# An antibody Fv against an ArsR-type helix-turn-helix protein

The target, an HTH arsR-type domain-containing protein from Alphaproteobacteria, poses a problem of mixed chemistry. At this largely helical site, leucines, cysteines and aromatic rings lie among glutamates, arginines and exposed backbone groups. A binder has to cover the nonpolar surface while compensating any polar group that it separates from water.

Target sequence: MGVSDFMLENAGEASEFLKPLTHPLRLVILCRLLEGEANVGELEHVSGAPQAVVSKQLANLRAAGLVDFRRDGREIYYTLSHARTRRILLVLYEEFCEECR

Starting Fv: VH: QVQLVQSGAEVKKPGASVKVSCKASGYTSTNYYMNWVRQAPRQGLEWMGMIYFGNGDTRYAQKFKDRVTMTRDTSTSTVYMELSSLRSEDTAVYYCARAHVWFVISTIHYWGQGTLVTVSS VL: DIVMTQTPLSLSVTPGQPASISCRSSESFPENSFILKLYWYLHKPGQPPQLLIYLADNRRSGVPDRFSGSGSGTDFTLKISRVEAEDVGVYYCMQELNGIYTFGGGTKVEIK

Co-folded model of the target and the binder:
Amino acid sequence: MGVSDFMLENAGEASEFLKPLTHPLRLVILCRLLEGEANVGELEHVSGAPQAVVSKQLANLRAAGLVDFRRDGREIYYTLSHARTRRILLVLYEEFCEECR
Amino acid sequence: QVQLVQSGAEVKKPGASVKVSCKASGYTSTNYYMNWVRQAPRQGLEWMGMIYFGNGDTRYAQKFKDRVTMTRDTSTSTVYMELSSLRSEDTAVYYCARAHVWFVISTIHYWGQGTLVTVSS
Amino acid sequence: DIVMTQTPLSLSVTPGQPASISCRSSESFPENSFILKLYWYLHKPGQPPQLLIYLADNRRSGVPDRFSGSGSGTDFTLKISRVEAEDVGVYYCMQELNGIYTFGGGTKVEIK
Repeated sequence: MGVSDFMLENAGEASEFLKPLTHPLRLVILCRLLEGEANVGELEHVSGAPQAVVSKQLANLRAAGLVDFRRDGREIYYTLSHARTRRILLVLYEEFCEECR
Repeated sequence: QVQLVQSGAEVKKPGASVKVSCKASGYTSTNYYMNWVRQAPRQGLEWMGMIYFGNGDTRYAQKFKDRVTMTRDTSTSTVYMELSSLRSEDTAVYYCARAHVWFVISTIHYWGQGTLVTVSS
Repeated sequence: DIVMTQTPLSLSVTPGQPASISCRSSESFPENSFILKLYWYLHKPGQPPQLLIYLADNRRSGVPDRFSGSGSGTDFTLKISRVEAEDVGVYYCMQELNGIYTFGGGTKVEIK
């Protein structure tokens, strides 16, 4: 196994994790979920996006393993499913806050 | 680097109002909250409220809701806090404190030098 | 109204010894929250307050690594592994919950 094979495998893994985070609406959803669970209606209000658009992005995030959900009666509540997401979002916070450093 | 410069000390009588200014300088965006925090003599820090500089939206602590008004002037990068119906217990140092906003995170990083307001008969 | 209770009210510490400050809130952060909007400030005489710890356990850039924050729910702790003379002042915790900020009563730290 050559050195380039390790680098390509690492790049693939990192790229697949980052890809879901590069969409503005998915960032809004993930950042809102940092504060706790939310149903689709709450995510519509925060993002200003229609239910169908929010639901599509939640399906993407769920397929990527970044969110989970639970059912409580007729309501579906989404939560973050991975602690890595919190760490990456905090790094982004620190980088976009020049005065924070 | 952001700097927050507040207006000078004030002496007021009970029943009057005071308006303290806080001018921001340095490289800054409008995407921030300006908070107001006071400290009465031998007391701790007390949060009074905040204003979002981008659109002027305010939120006040329940204790001050009926007496405090916060405004901003985008042309001068200045925030104002006005406290009305002053009482002797309003004697305190008043600080402005800037919080950078990023999505749901709002952390106060910079504080003004403080403004002493004395309320006495 | 949220009440933040700090203990102890004051500490007198021999230089080089550890110190620990507790902060308890009357309101808990949501159990499924991934961020804890709990902050620690140091207020030295003649200066405005300064941020030490944000989001419960993150040190502000430039803050020495002898400072650390921890906690969850309603109970939070600031630890100073080895107190130095420059650490003298009043320490405040502050909670942000639903857009409302609440300071603790403060803990005065002095050198013996």

All structures and binding outcomes described here come from computation, not measurement. Binder residues carry the prefix H: for the heavy chain or L: for the light chain, and target residues have no prefix. Numbering runs sequentially along each chain, not by an antibody scheme. Each candidate is made from the template, the best design so far, and compared with it.

## H:W102M/L:S33N

This candidate's predicted binding is severely impaired. In the template, H:Trp102 of CDR-H3 nestles among Cys31, Leu89, Leu92, Tyr93 and Phe96, while L:Ser33 of CDR-L1 hydrogen-bonds to the backbone of Leu34 and Glu35. The candidate cannot be placed reliably on the target, and this pairing does not separate the mutations' effects. Both are dropped.

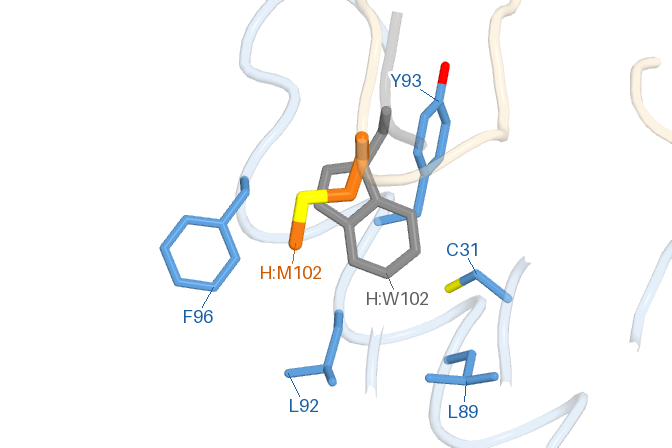
H:W102M beside Cys31, Leu89, Leu92, Tyr93 and Phe96, with the old side chain gray, the new one orange and target residues blue. Here and below, any dashes link polar atoms that lie close in one sampled model; the text goes by what most predictions agree on, which may be fewer bonds.

## L:L55D

The prediction for L:L55D is greatly reduced binding. L:Leu55 of CDR-L2 only grazes Arg86 and Leu90, and the candidate yields no trustworthy complex. Desolvating a carboxylate near Leu90 may be costly, but such light contact hardly explains so large a loss. Leucine stays.

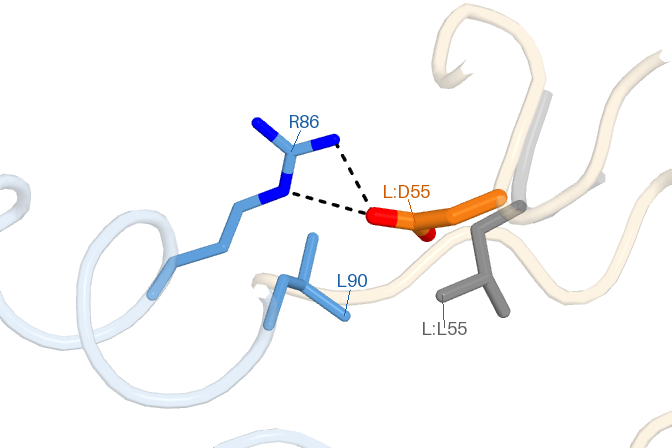
L:L55D with Arg86 and Leu90.

## L:N58T

With L:N58T, the Fv is expected to bind much as before. This CDR-L2 position trades a glancing approach to Arg86 and Leu90 for one to Glu94, suggesting that neither side chain contributes much. The template is unchanged.

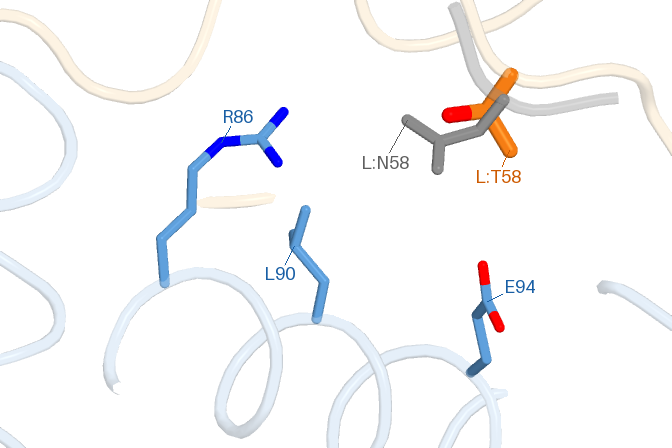
L:N58T with Arg86, Leu90 and Glu94.

## L:F34L

Under L:F34L, the modelled interface becomes stronger. Both versions of this CDR-L1 residue rest against the target's Leu34, Leu80 and Arg86, and their backbones hydrogen-bond to Arg86 and the Leu34 main chain. Since the partners are the same, the smaller, more flexible leucine may simply fit better. It enters the template.

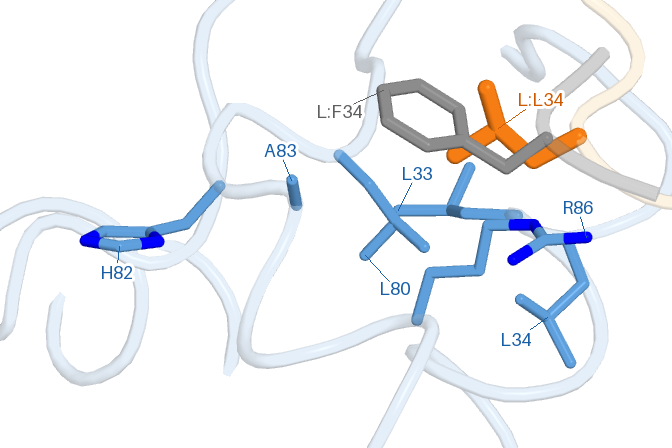
L:F34L among the target's Leu34, Leu80, Arg86 and their neighbours.

## L:N32T

The L:N32T form is predicted to outperform the template. Threonine preserves this CDR-L1 position's contact with loop residues Gly36 and Glu37, including the hydrogen bond to the Glu37 backbone, but gives up asparagine's additional bond to Glu37. Elsewhere, the H:His100 backbone loses a bond to Glu99, and L:Glu96 approaches the like-charged Glu35. These changes do not explain the gain. The mutation is carried forward.

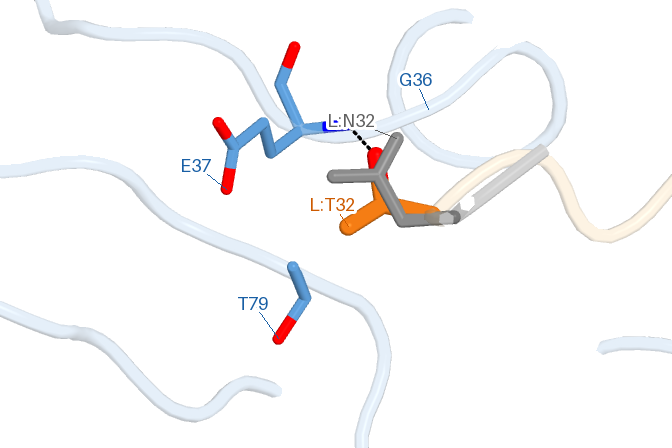
L:N32T with Gly36, Glu37 and Thr79.

## H:T107V

Once H:T107V is introduced, computed binding loosens. H:Thr107 of CDR-H3 hydrogen-bonds to Tyr93, whereas valine, similar in shape but lacking the hydroxyl, offers only nonpolar contact. The missing bond is the likely cost, and the candidate is set aside.

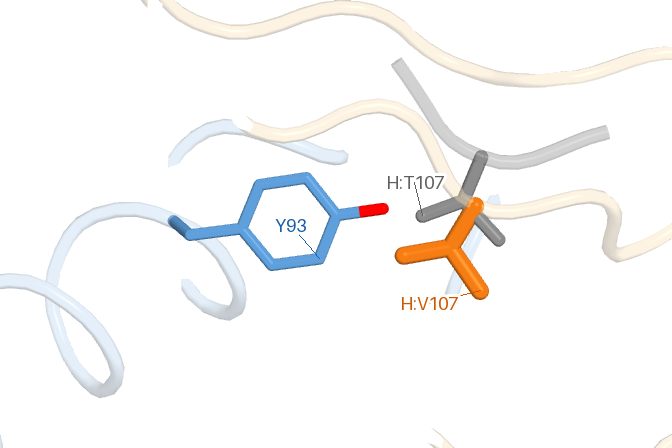
H:T107V next to Tyr93.

## L:I35V/L:S61G

Predicted binding is impaired in this candidate. L:Val35 keeps isoleucine's main-chain hydrogen bond and packing with Leu34 but no longer reaches Glu35. In CDR-L2, glycine removes the contact of L:Ser61 with Arg101. Either truncation could be responsible, and neither is kept.

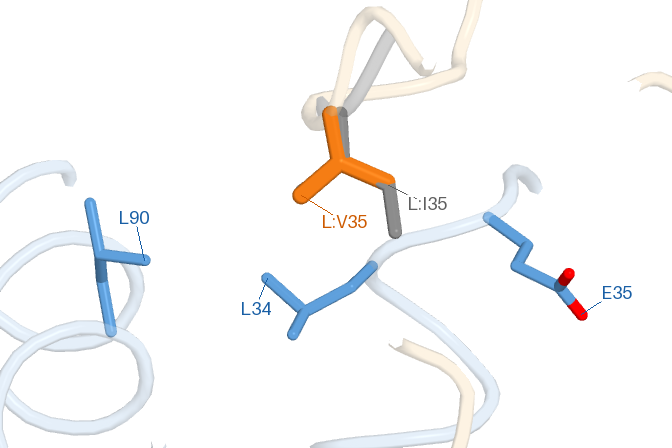
L:I35V with the target's Leu34, Glu35 and Leu90.

## H:Y110F/L:I35L

The computed verdict on this pair is reduced binding. H:Phe110 lies against Glu99 as the tyrosine does. L:Leu35 holds on to Leu34 but loses Glu35, and nearby L:Ser33 loses its hydrogen bond to the Leu34 backbone. Altered branching may unsettle CDR-L1, although the missing tyrosine hydroxyl could also matter. The template stands.

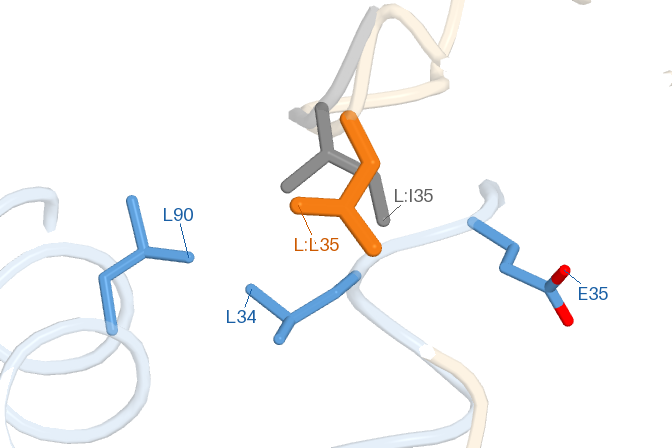
L:I35L with the target's Leu34, Glu35 and Leu90.

## H:H100V

With H:H100V, the Fv is expected to bind less avidly. H:His100 of CDR-H3 touches Cys97 and hydrogen-bonds to the Phe96 backbone. Valine meets Cys97, Glu99 and Cys100, but its side chain cannot form that bond, and the added packing apparently fails to compensate. It is not adopted.

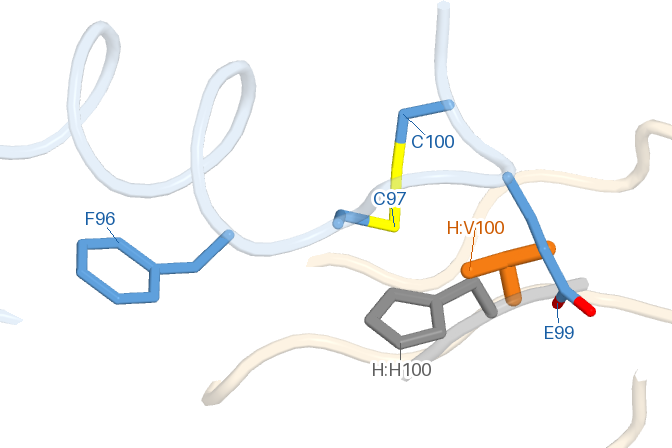
H:H100V with Phe96, Cys97, Glu99 and Cys100.

## H:W102M

Under H:W102M alone, the predicted interface becomes far weaker. Methionine retains Tyr93 and Phe96 but loses Cys31, Leu89 and Leu92. H:Phe103 also parts from Val28, though L:Tyr54 gains packing against Glu94. The broad, rigid indole seems to bridge the helices in a way that a slender chain cannot. This could suffice to explain the H:W102M/L:S33N result, leaving the effect of L:S33N unknown. Tryptophan stays.

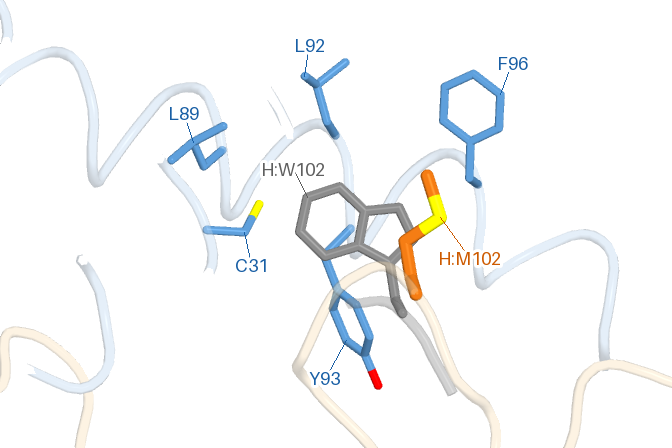
H:W102M amid Cys31, Leu89, Leu92, Tyr93 and Phe96.

## L:L34Q

The L:L34Q form performs worse than the template in the predictions. Glutamine still lies against the target's Leu34, Leu80 and Arg86 and keeps the main-chain bond with Leu34, but the backbone bond to Arg86 disappears. A polar amide probably suits this leucine-lined patch poorly, and the mutation is discarded.

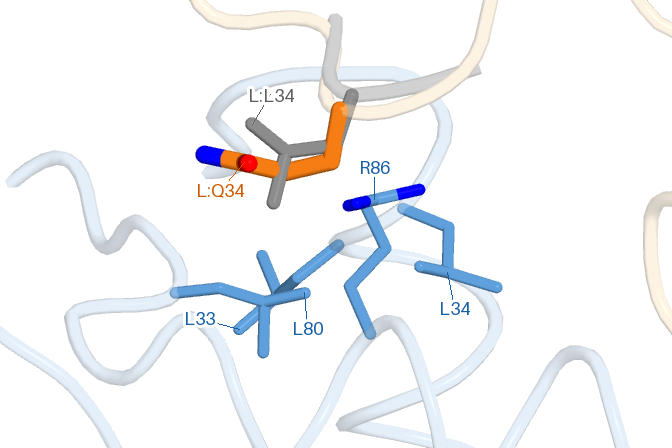
L:L34Q with the target's Leu33, Leu34, Leu80 and Arg86.

## H:H100Y/H:T107V

Once both mutations are in place, the Fv is predicted to bind more tightly. H:Tyr100 keeps histidine's bond to the Phe96 backbone and its contact with Cys97, and spreads its larger ring against Phe96 and Glu99. H:Val107 gives up the bond to Tyr93 and merely brushes it. Around them, H:Val2 meets Glu99, H:Tyr27 hydrogen-bonds to Glu98, and H:Tyr110 bonds to the Glu99 backbone, while H:His109 leaves Glu99 and L:Ser61 leaves Arg101.

Because H:T107V alone is unfavourable on the same template, the tyrosine probably drives the gain, although the mutations may interact. Both join the template.

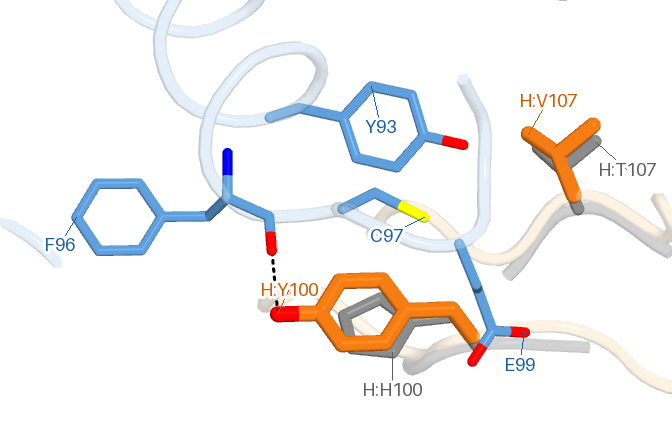
H:H100Y/H:T107V with Tyr93, Phe96, Cys97 and Glu99.

## L:N98G

Modelled binding is essentially unchanged for L:N98G. Neither residue at this CDR-L3 position engages the target consistently. L:Glu96 is no longer close to Glu35, but easing that repulsion brings no evident benefit. Asparagine remains.

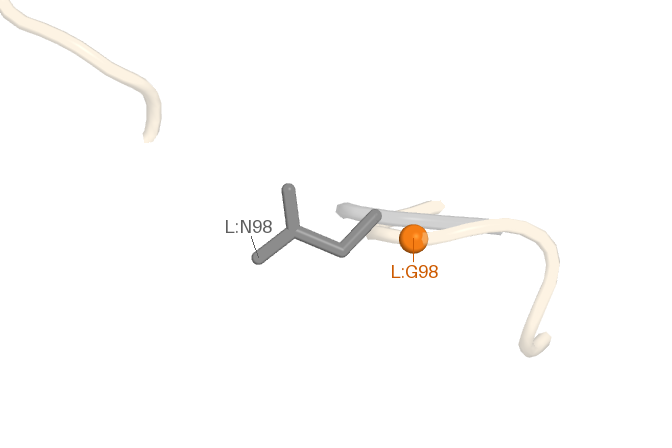
L:N98G, with no target residue near enough to show.

## H:Y100F/H:H109G

The prediction for this pair is reduced binding. H:Phe100 still touches Phe96, but loses the bond to its backbone and the packing with Cys97 and Glu99, instead bonding to Glu99 through its own main chain. H:Gly109 abandons Cys100 and only skims Glu99.

The changes spread: H:Trp102 loses Leu89, H:Val2 loses Glu99, and H:Tyr110 switches from the backbone of Glu99 to that of Glu98. L:Tyr54 and L:Leu55 gain contact with Cys100 and Tyr93, respectively. Either the lost hydroxyl or a more flexible loop could be the cause, and both mutations are dropped.

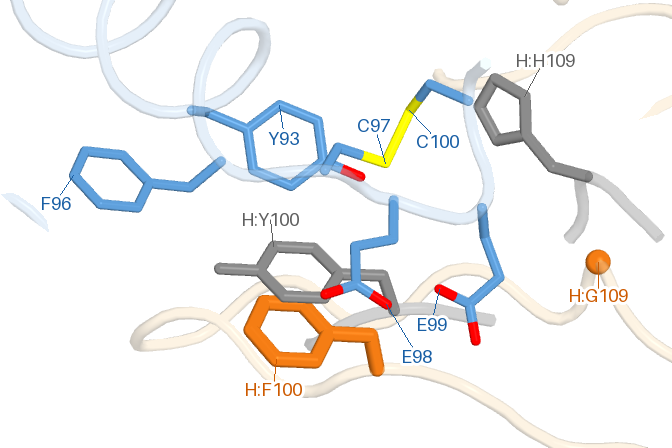
H:Y100F/H:H109G with Tyr93 and the stretch from Phe96 to Cys100.

## L:L34I

With L:L34I, the Fv is expected to bind less avidly. Isoleucine reproduces leucine's contacts with the target's Leu34, Leu80 and Arg86. Elsewhere, L:Asp57 gains a salt bridge to Arg86 and H:Val107 settles against Tyr93, while H:Tyr27 loses its bond to Glu98. The contacts give no clear explanation, but branching next to the backbone may fit less comfortably. Leucine is retained.

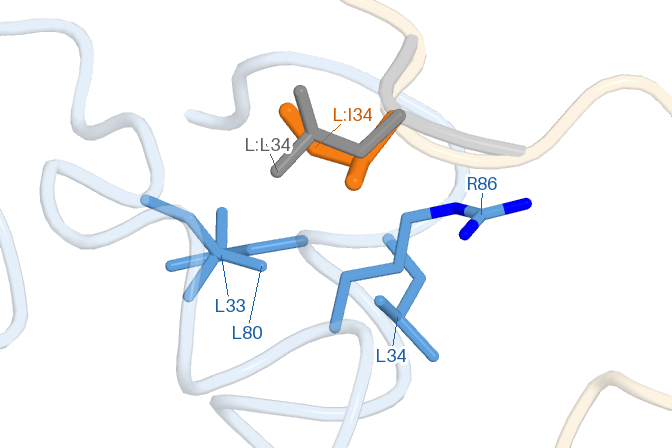
L:L34I with the target's Leu33, Leu34, Leu80 and Arg86.

## H:F103Y

Under H:F103Y, the computed interface becomes far weaker. Both rings sit against Leu27, Val28 and Cys31, so the penalty plausibly comes from pressing an unpartnered hydroxyl into a nonpolar helical surface. H:Tyr27, H:Tyr100 and L:Thr32 also lose interactions with Glu98, Glu99 and Thr79, respectively, though H:Val107 closes on Tyr93. Phenylalanine stays.

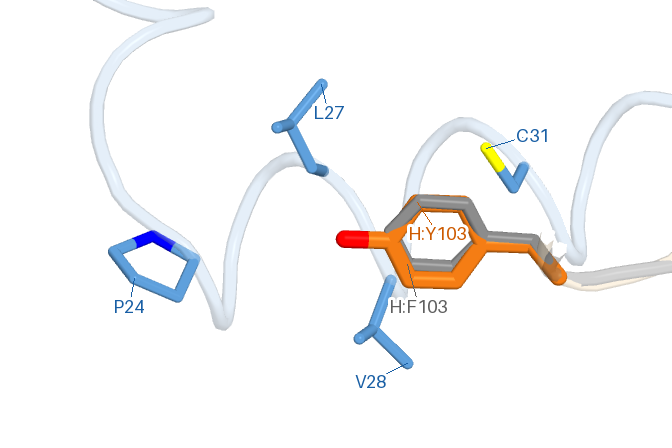
H:F103Y with Pro24, Leu27, Val28 and Cys31.

## L:E31P/L:Y101S

This form is predicted to perform on a par with the template. Neither position, in CDR-L1 and CDR-L3 respectively, makes lasting contact with the target before or after mutation. The bond from H:Tyr27 to Glu98 disappears, as does the close approach of L:Glu96 to Glu35, perhaps with offsetting effects. The template is kept.

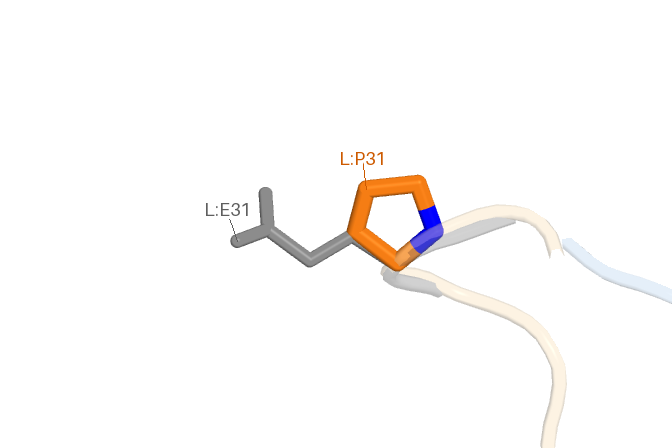
L:E31P, with no target residue within drawing range.

## The resulting design

The best design overall carries H:H100Y/H:T107V/L:N32T/L:F34L. Its predicted binding is far better than that of the starting Fv, and its interface is modelled with confidence.

Final Fv: VH: QVQLVQSGAEVKKPGASVKVSCKASGYTSTNYYMNWVRQAPRQGLEWMGMIYFGNGDTRYAQKFKDRVTMTRDTSTSTVYMELSSLRSEDTAVYYCARAYVWFVISVIHYWGQGTLVTVSS VL: DIVMTQTPLSLSVTPGQPASISCRSSESFPETSLILKLYWYLHKPGQPPQLLIYLADNRRSGVPDRFSGSGSGTDFTLKISRVEAEDVGVYYCMQELNGIYTFGGGTKVEIK

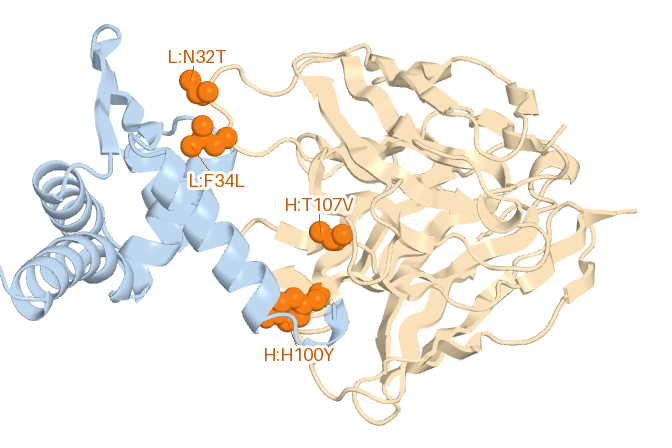
The final complex, with the target pale blue, the binder pale orange and side chains that differ from the start as orange spheres.

## What this target wants from a binder

The predictions favor an aromatic core in CDR-H3. Tryptophan at H:102 spans Cys31 and the helix bearing Leu89 to Phe96, while phenylalanine at H:103 covers Leu27, Val28 and Cys31. At H:100, they favor a ring that can also hydrogen-bond to the Phe96 backbone, with tyrosine the apparent best choice. Valine at H:107 accompanies that tyrosine but shows no merit on its own.

In CDR-L1, the preferred residues are threonine at L:32 and leucine at L:34, with L:Ser33 and L:Ile35 retained in a loop that hydrogen-bonds along the target's backbone. H:Arg98 and L:Lys37 form modelled salt bridges with Glu99 and Glu35, although no candidate tests their importance.

The predictions argue most strongly against methionine at H:102, a ring hydroxyl at H:103 and aspartate at L:55. They also disfavor glutamine or isoleucine at L:34 and valine at H:100. The mutations tried at the peripheral positions L:31, L:58, L:98 and L:101 make little predicted difference.